Design review of a minibinder against the Helicobacter DUF2018 domain-containing protein

Target sequence: MLEDLEVFEGDPVEKWQDVLLHASQKLVRAELERFLELQALSALLLEEAGLEEKLEESLKTCKCDFALQRRVQTKKIDLVMTSMANILGHE

Starting binder sequence: SKARRIRMLILYLQVLYMKLKAEGGVSKKEFKLFKKMYKILKKMEKVAEEVPEEEQEEILEELKEELKEEIEKLEKVSKHPPKHILDQVNSV

Predicted complex (target, then binder):
């Protein structure tokens, strides 16, 4: 097999998408609602802390700051794994 | 179905590898363990798809125990041991 290393390469969001496409619709809806609630609460906390403008600047900075991009990517992978685990645990 | 849950576990394993690589890299020893785990999961997937259902349980339990042994080896050698992967295996 020429693809031994290739099996473990790729995009974690694509793997997440594959789980969502094949999970039960009830579990997918529940996970989407959980994720949206988390995002909404995070947004409310940022508003209360006065950090909305800093987030906007960070979004712009992330496009050219590779060190920040790597940190964001690590957090994205953690979020994907939490979501996949929630779905797997309740299938 | 069991095949679908096994496929989802394979996807989880792939993302776990990506996490470890992002956190500091994956050693040669760790990579060999990931390859073994992947091969075991692919065998489980094939059994779930192709073996008559009444014959599956014994075969899948043997493969699941083999998979757990490799996970335990991974936990011992990893700088950032995966959390909860045994829970995911048990759910299958």
């Amino acid at each position: 097999m020429l693809e031994d290393l290739e099996v473990f390469e790729g995009d974690p969001v694509e793997k997440w998408q594959d789980v969502l496409l094949h999970a039960s619709q009830k579990l997918v809806r529940a996970e989407l609602e959980r994720f949206l609630e988390l995002q909404a609460l995070s947004a409310l906390l940022l508003e209360e802390a006065g950090l909305e403008e800093k987030l906007e600047e960070s979004l712009k900075t992330c496009k050219c700051d590779f060190a920040l991009q790597r940190r964001v990517q690590t957090k994205k992978i953690d979020l994907v794994m939490t979501s996949m685990a929630n779905i797997l645990g309740h299938e | 179905s069991k095949a679908r849950r096994i496929r989802m576990l394979i996807l989880y394993l792939q993302v776990l590898y990506m996490k470890l690589k992002a956190e500091g890299g994956v050693s040669k020893k760790e990579f060999k363990l990931f390859k073994k785990m992947y091969k075991i999961l692919k065998k489980m997937e094939k059994v779930a798809e192709e073996v008559p259902e009444e014959e599956q349980e014994e075969i899948l339990e043997e493969l699941k125990e083999e998979l757990k042994e490799e996970i335990e080896k991974l936990e011992k050698v990893s700088k950032h041991p995966p959390k909860h992967i045994l829970d995911q295996v048990n759910s299958v």

All structures here are computed, and every verdict on binding is a prediction from a modeled interface, not a measurement.

L9F+V15W is expected to weaken binding greatly relative to the template, the best design so far, which here is the starting binder. In the binder's first helix, Val15 nestles among target Pro12, Lys15, Val80, Met81 and Met84, while binder Leu9 only grazes target Leu88. The variant cannot be placed reliably on the target. Tryptophan may be too large for the valine's site, though the two changes are not separated.

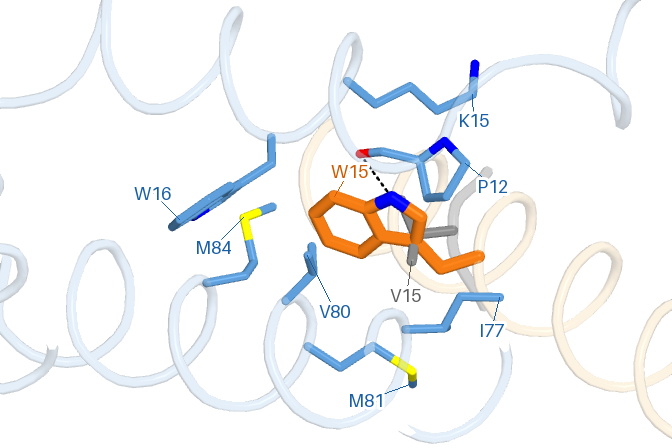
V15W near target Pro12, Trp16 and Met84, with the old side chain gray, the new one orange and target residues blue. Each close-up shows one of several predicted models, with close polar atoms joined by dashes; only those that persist from model to model count as bonds in the text.

It seems that V15I+Y38F, placed in the template, is very unfavorable to predicted binding. Again no dependable complex emerges. Isoleucine enlarges binder Val15 only modestly, but its rigid branching may fit poorly. Binder Tyr38, which lies against target Val7 and Phe8 from the second helix, loses its hydroxyl, and that could also matter.

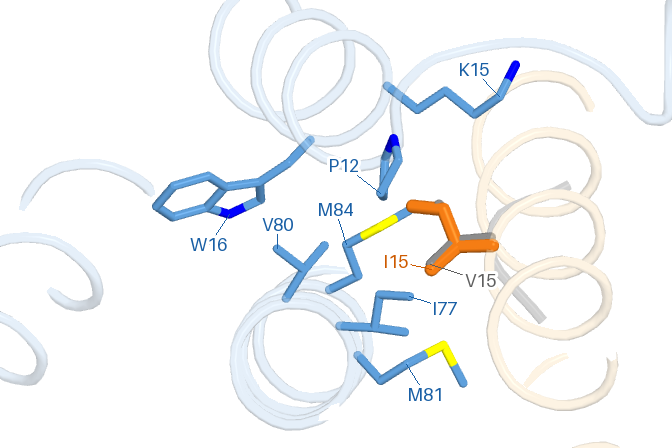
V15I among target Pro12, Lys15, Val80 and Met84.

L9A+V15L is likely detrimental to modeled binding, relative to the template. Binder Leu15 reaches the same target residues as valine, and Ala9 makes no lasting contact. Farther along the helix, binder Arg4, Arg5 and Met8 lose packing against target His22, Glu91 and Val19 respectively, suggesting that the larger leucine fits only by shifting the helix.

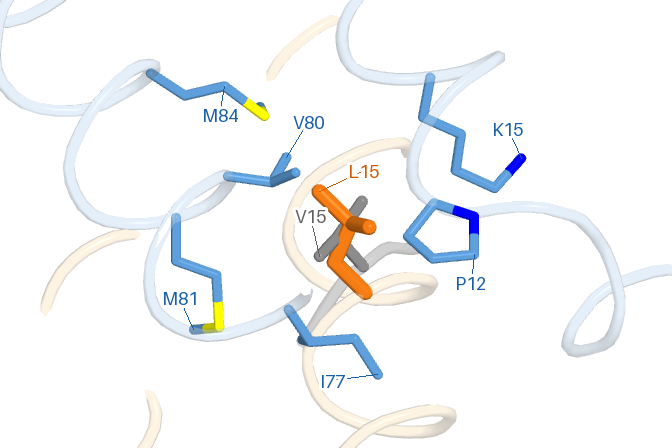
V15L among target Pro12, Lys15, Met81 and Met84.

L16Y+F34T is expected to leave binding about as it is, and the template stays. Binder Tyr16 rests on target Met81 as leucine did, while Thr34 gives up most of the old ring's contact with target Phe8. Binder Phe31 also leaves that residue, so some of the aromatic packing around it appears dispensable.

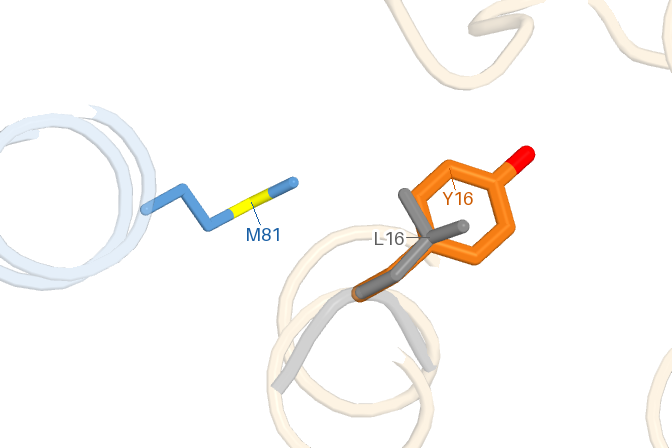
L16Y beside target Met81.

R5Y+L11K seems favorable to predicted binding, and this variant becomes the template. Binder Arg5 touched target Glu91 and hydrogen-bonded to its backbone. Tyr5 still touches it, but also covers target Leu88 and bonds to that backbone instead. Binder Lys11 keeps leucine's contacts with target Lys15, Asp18 and Val19 while bringing a positive charge near the aspartate. Either the added nonpolar cover or the charge pairing could help.

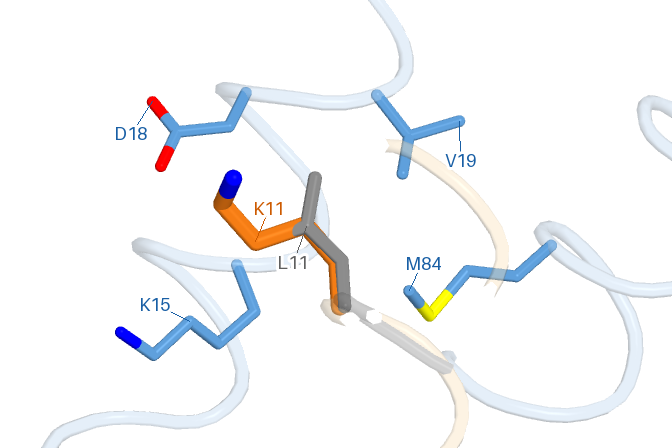
L11K beside target Lys15, Asp18 and Val19.

Relative to the new template, R4H+M18V is likely detrimental to modeled binding. Binder His4 preserves arginine's hydrogen bond to the backbone of target His22, but not its salt bridge with target Glu91. Binder Met18 stretches across target Gly10, Asp11, Pro12 and Lys15, whereas valine reaches only Pro12. Both positions plausibly need a long side chain.

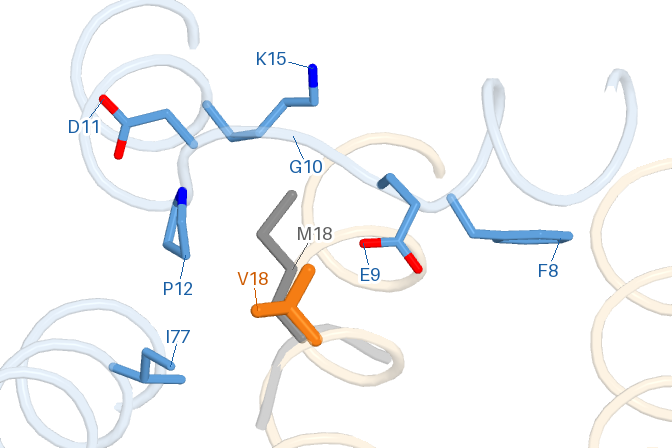
M18V near target Gly10, Asp11, Pro12 and Lys15.

Q14E+H84Q is expected to weaken binding. Binder Gln14 hydrogen-bonds to target Lys15 and the backbone of target Val7. Glutamate forms a salt bridge with that lysine but loses the backbone bond, presumably because it lacks the amide's donor group. Binder position 84, in the fourth helix, only brushes target Ala85 with either residue.

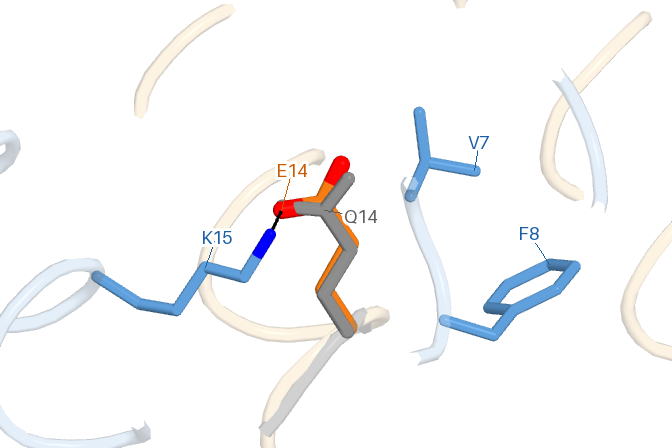
Q14E beside target Val7, Phe8 and Lys15.

Placed in the template, L9W+Y17M seems unfavorable to predicted binding. Binder Trp9 gains real contact with target Leu88, but binder Gln88 loses its own. Binder Met17 still meets target Phe8, though without tyrosine's aromatic ring. Either trade might be costly, and the contacts do not settle the cause.

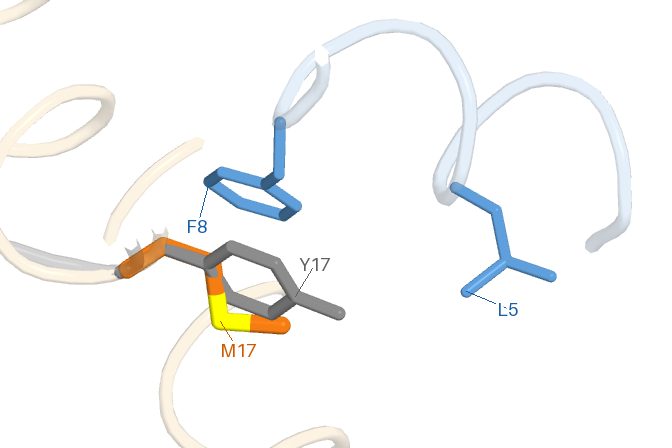
Y17M beside target Leu5 and Phe8.

R4M+Y12T is likely harmful to modeled binding. Binder Tyr12 spans a nonpolar patch of target Met81, Met84, Ala85 and Leu88, which the small threonine scarcely reaches. Binder Met4 stays against target His22 but loses both the backbone hydrogen bond there and the salt bridge to target Glu91. Lost packing and lost polar bonds may both contribute.

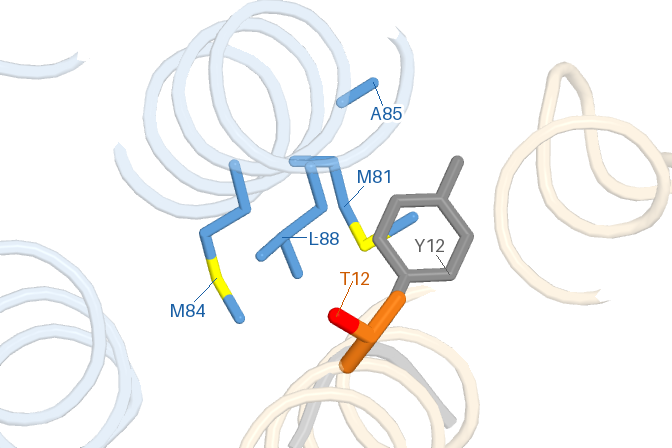
Y12T facing target Met81, Met84, Ala85 and Leu88.

Q88L+S91K is expected to improve binding, and both changes join the template. In the fourth helix, binder Leu88 meets target Leu88 as glutamine did, now as a nonpolar match. Binder Ser91 had no stable partner, whereas Lys91 lies against target Gly89 and hydrogen-bonds to the backbones of target Gly89 and Glu91. Together these apparently outweigh the loss of binder Tyr5's backbone hydrogen bond.

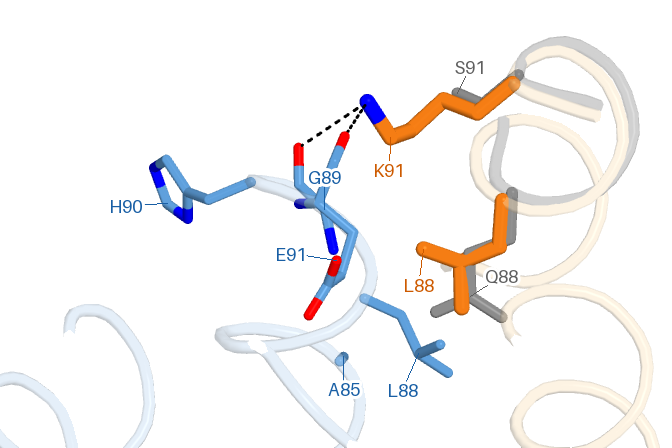
Q88L+S91K near target Leu88, Gly89 and Glu91.

L16M+F34G seems inconsequential for predicted binding and is not kept. Binder Met16 takes over leucine's contact with target Met81. Removing the ring at binder position 34 ends its packing against target Phe8, and binder Tyr38 loses that contact too. As with threonine earlier, the result suggests that Phe34 contributes little.

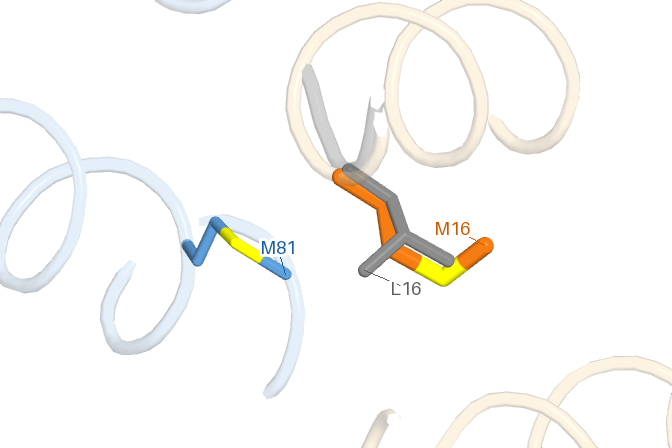
L16M beside target Met81.

F31N+L67A is likely beneficial for modeled binding, and the pair is carried forward. Binder Phe31 lay against target Asp4 and Phe8, while the smaller Asn31 meets target Leu5, as binder Tyr17 and Lys35 now do. This target loop may settle better with the ring gone. Binder position 67, in the third helix, has no regular target contact before or after, but could act indirectly.

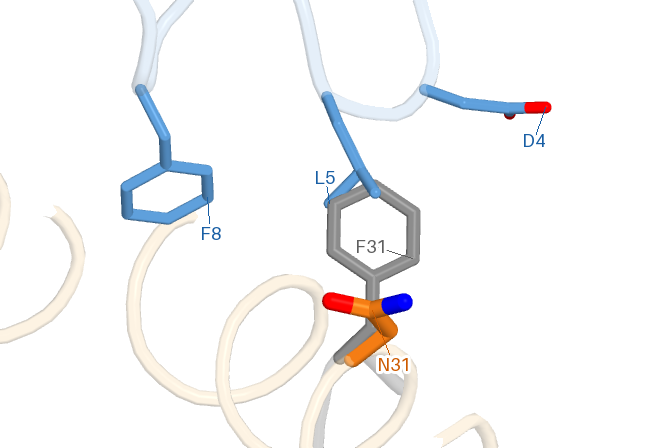
F31N near target Asp4, Leu5 and Phe8.

V15S+L16I is expected to weaken binding. Binder Val15 fits against target Pro12, Lys15, Met81 and Met84, a site that the small, polar serine only skims. Binder Ile16 also draws back from target Met81, which leucine, tyrosine and methionine all reach. The center of the interface is probably left underfilled.

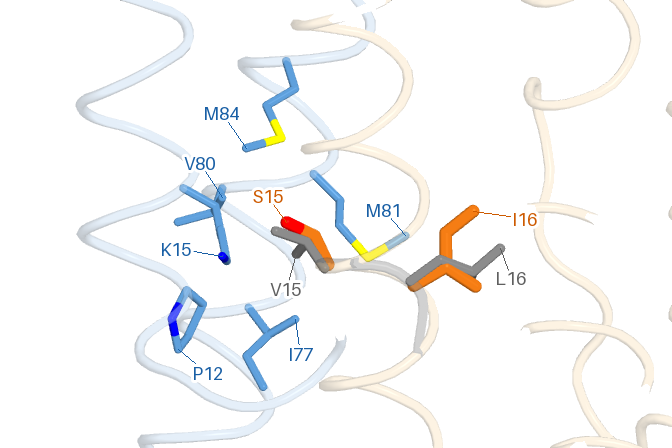
V15S+L16I facing target Pro12, Lys15, Met81 and Met84.

It seems that M8V+F34L is strongly unfavorable to predicted binding. Binder Val8 retains methionine's contacts with target Val19 and Leu88 but misses Ala23 and Glu91, and nearby binder Arg4 loses its hydrogen bond and salt bridge. Binder Leu34 hardly reaches target Phe8. Because position 34 has tolerated similar losses, shortening Met8 is the likelier cause.

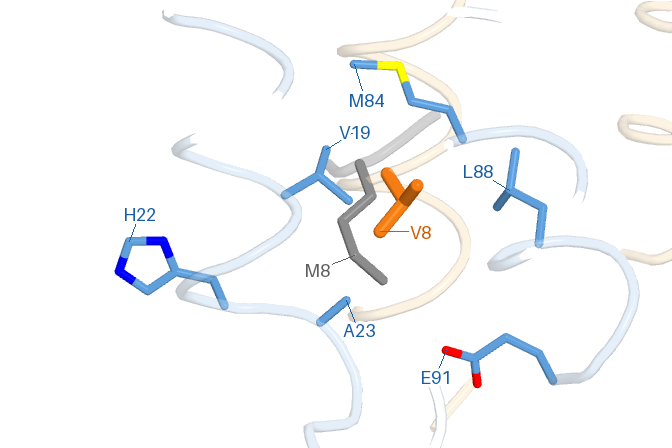
M8V among target Val19, Ala23, Leu88 and Glu91.

Y5R+K19Q is likely very detrimental to modeled binding. Binder Gln19 remains against target Ile77 and Met81 but lacks the charge for lysine's salt bridge with target Asp78. Binder Arg5 gives up tyrosine's cover of target Leu88, and binder Lys91 loses its bond to the target Glu91 backbone. Either change could account for the drop.

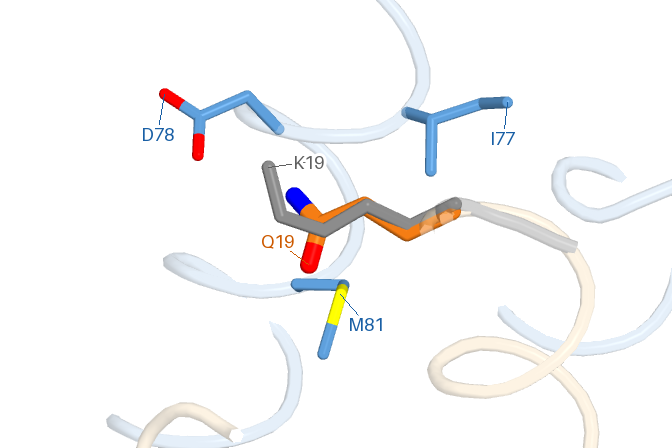
K19Q beside target Ile77, Asp78 and Met81.

M8Q+L88I is expected to weaken binding sharply. Binder Gln8 keeps most of methionine's contacts and adds a hydrogen bond to the backbone of target His22, but leaves target Glu91, which also loses its salt bridge with binder Arg4. Binder Ile88 still meets target Leu88 and adds Ala85. Burying a polar amide among nonpolar residues may be the main cost.

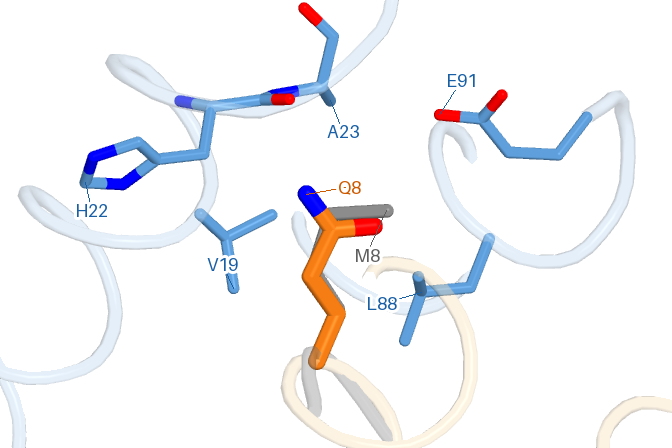
M8Q among target Val19, His22, Ala23 and Leu88.

In the template, Y12I+Q14Y seems highly unfavorable to predicted binding. Binder Ile12 loses tyrosine's contact with target Ala85. Binder Tyr14 exchanges glutamine's hydrogen bonds to target Val7 and Lys15 for bonds to the backbone of target Phe8, Glu9 and Gly10. The new bonds apparently cannot make up for the original ones and the broad ring at position 12.

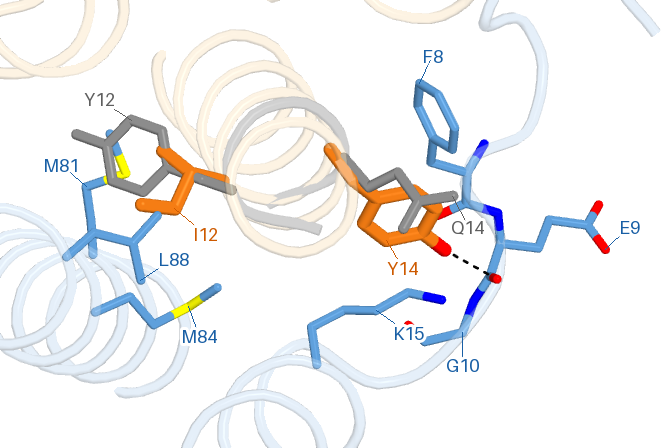
Y12I+Q14Y near target Phe8, Glu9, Gly10, Met81 and Met84.

Y5R+K11L is likely very detrimental to modeled binding, relative to the template. It restores two starting residues. Binder Leu11 touches target Lys15, Asp18 and Val19 just as lysine does, while binder Arg5 again leaves target Leu88 and binder Lys91 again loses its bond to target Glu91. These recurring losses point toward position 5, although Y5R is never tested alone.

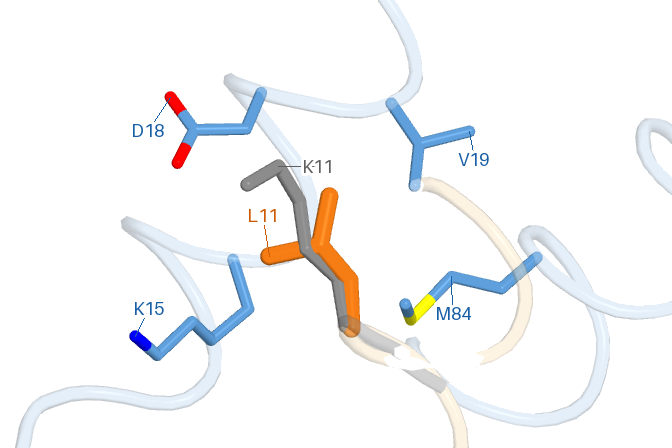
K11L beside target Lys15, Asp18 and Val19.

The best design overall carries R5Y+L11K+F31N+L67A+Q88L+S91K. It has a confidently modeled interface and is predicted to bind far better than the start.

Final binder sequence: SKARYIRMLIKYLQVLYMKLKAEGGVSKKENKLFKKMYKILKKMEKVAEEVPEEEQEEILEELKEEAKEEIEKLEKVSKHPPKHILDLVNKV

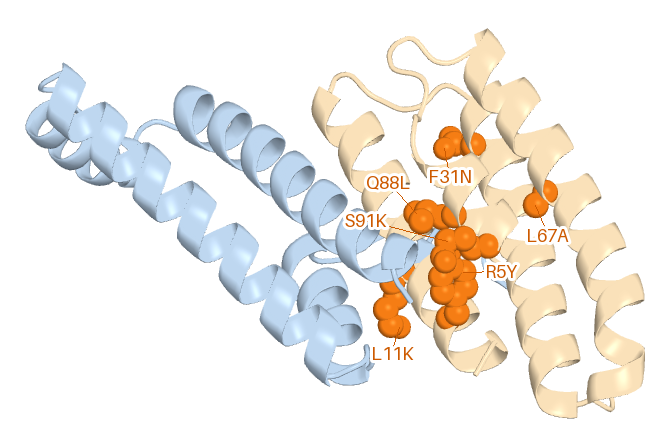
The whole final complex, with the target pale blue, the binder pale orange and side chains that differ from the start as orange spheres.

The predictions favor a binder whose first helix carries the interface, though paired changes make each assignment an inference. Its nonpolar face wants tyrosine at 5 over target Leu88, a long methionine at 8, a broad tyrosine at 12, a compact valine at 15 and methionine at 18. Around these, the predictions favor binder Arg4 and Lys19 opposite target Glu91 and Asp78, and an amide at 14 for the target Val7 backbone.

At the edges, they favor binder Leu88 with Lys91 against the target's C-terminal end, and Asn31, accompanied by Ala67, by its N-terminal loop. Binder position 34 appears permissive, and 16 accepts side chains that still reach target Met81. The changes to avoid are larger or polar residues at 15, short or polar ones at 8, loss of the rings at 5 and 12, replacement of Gln14, and loss of the positive charges at 4 and 19.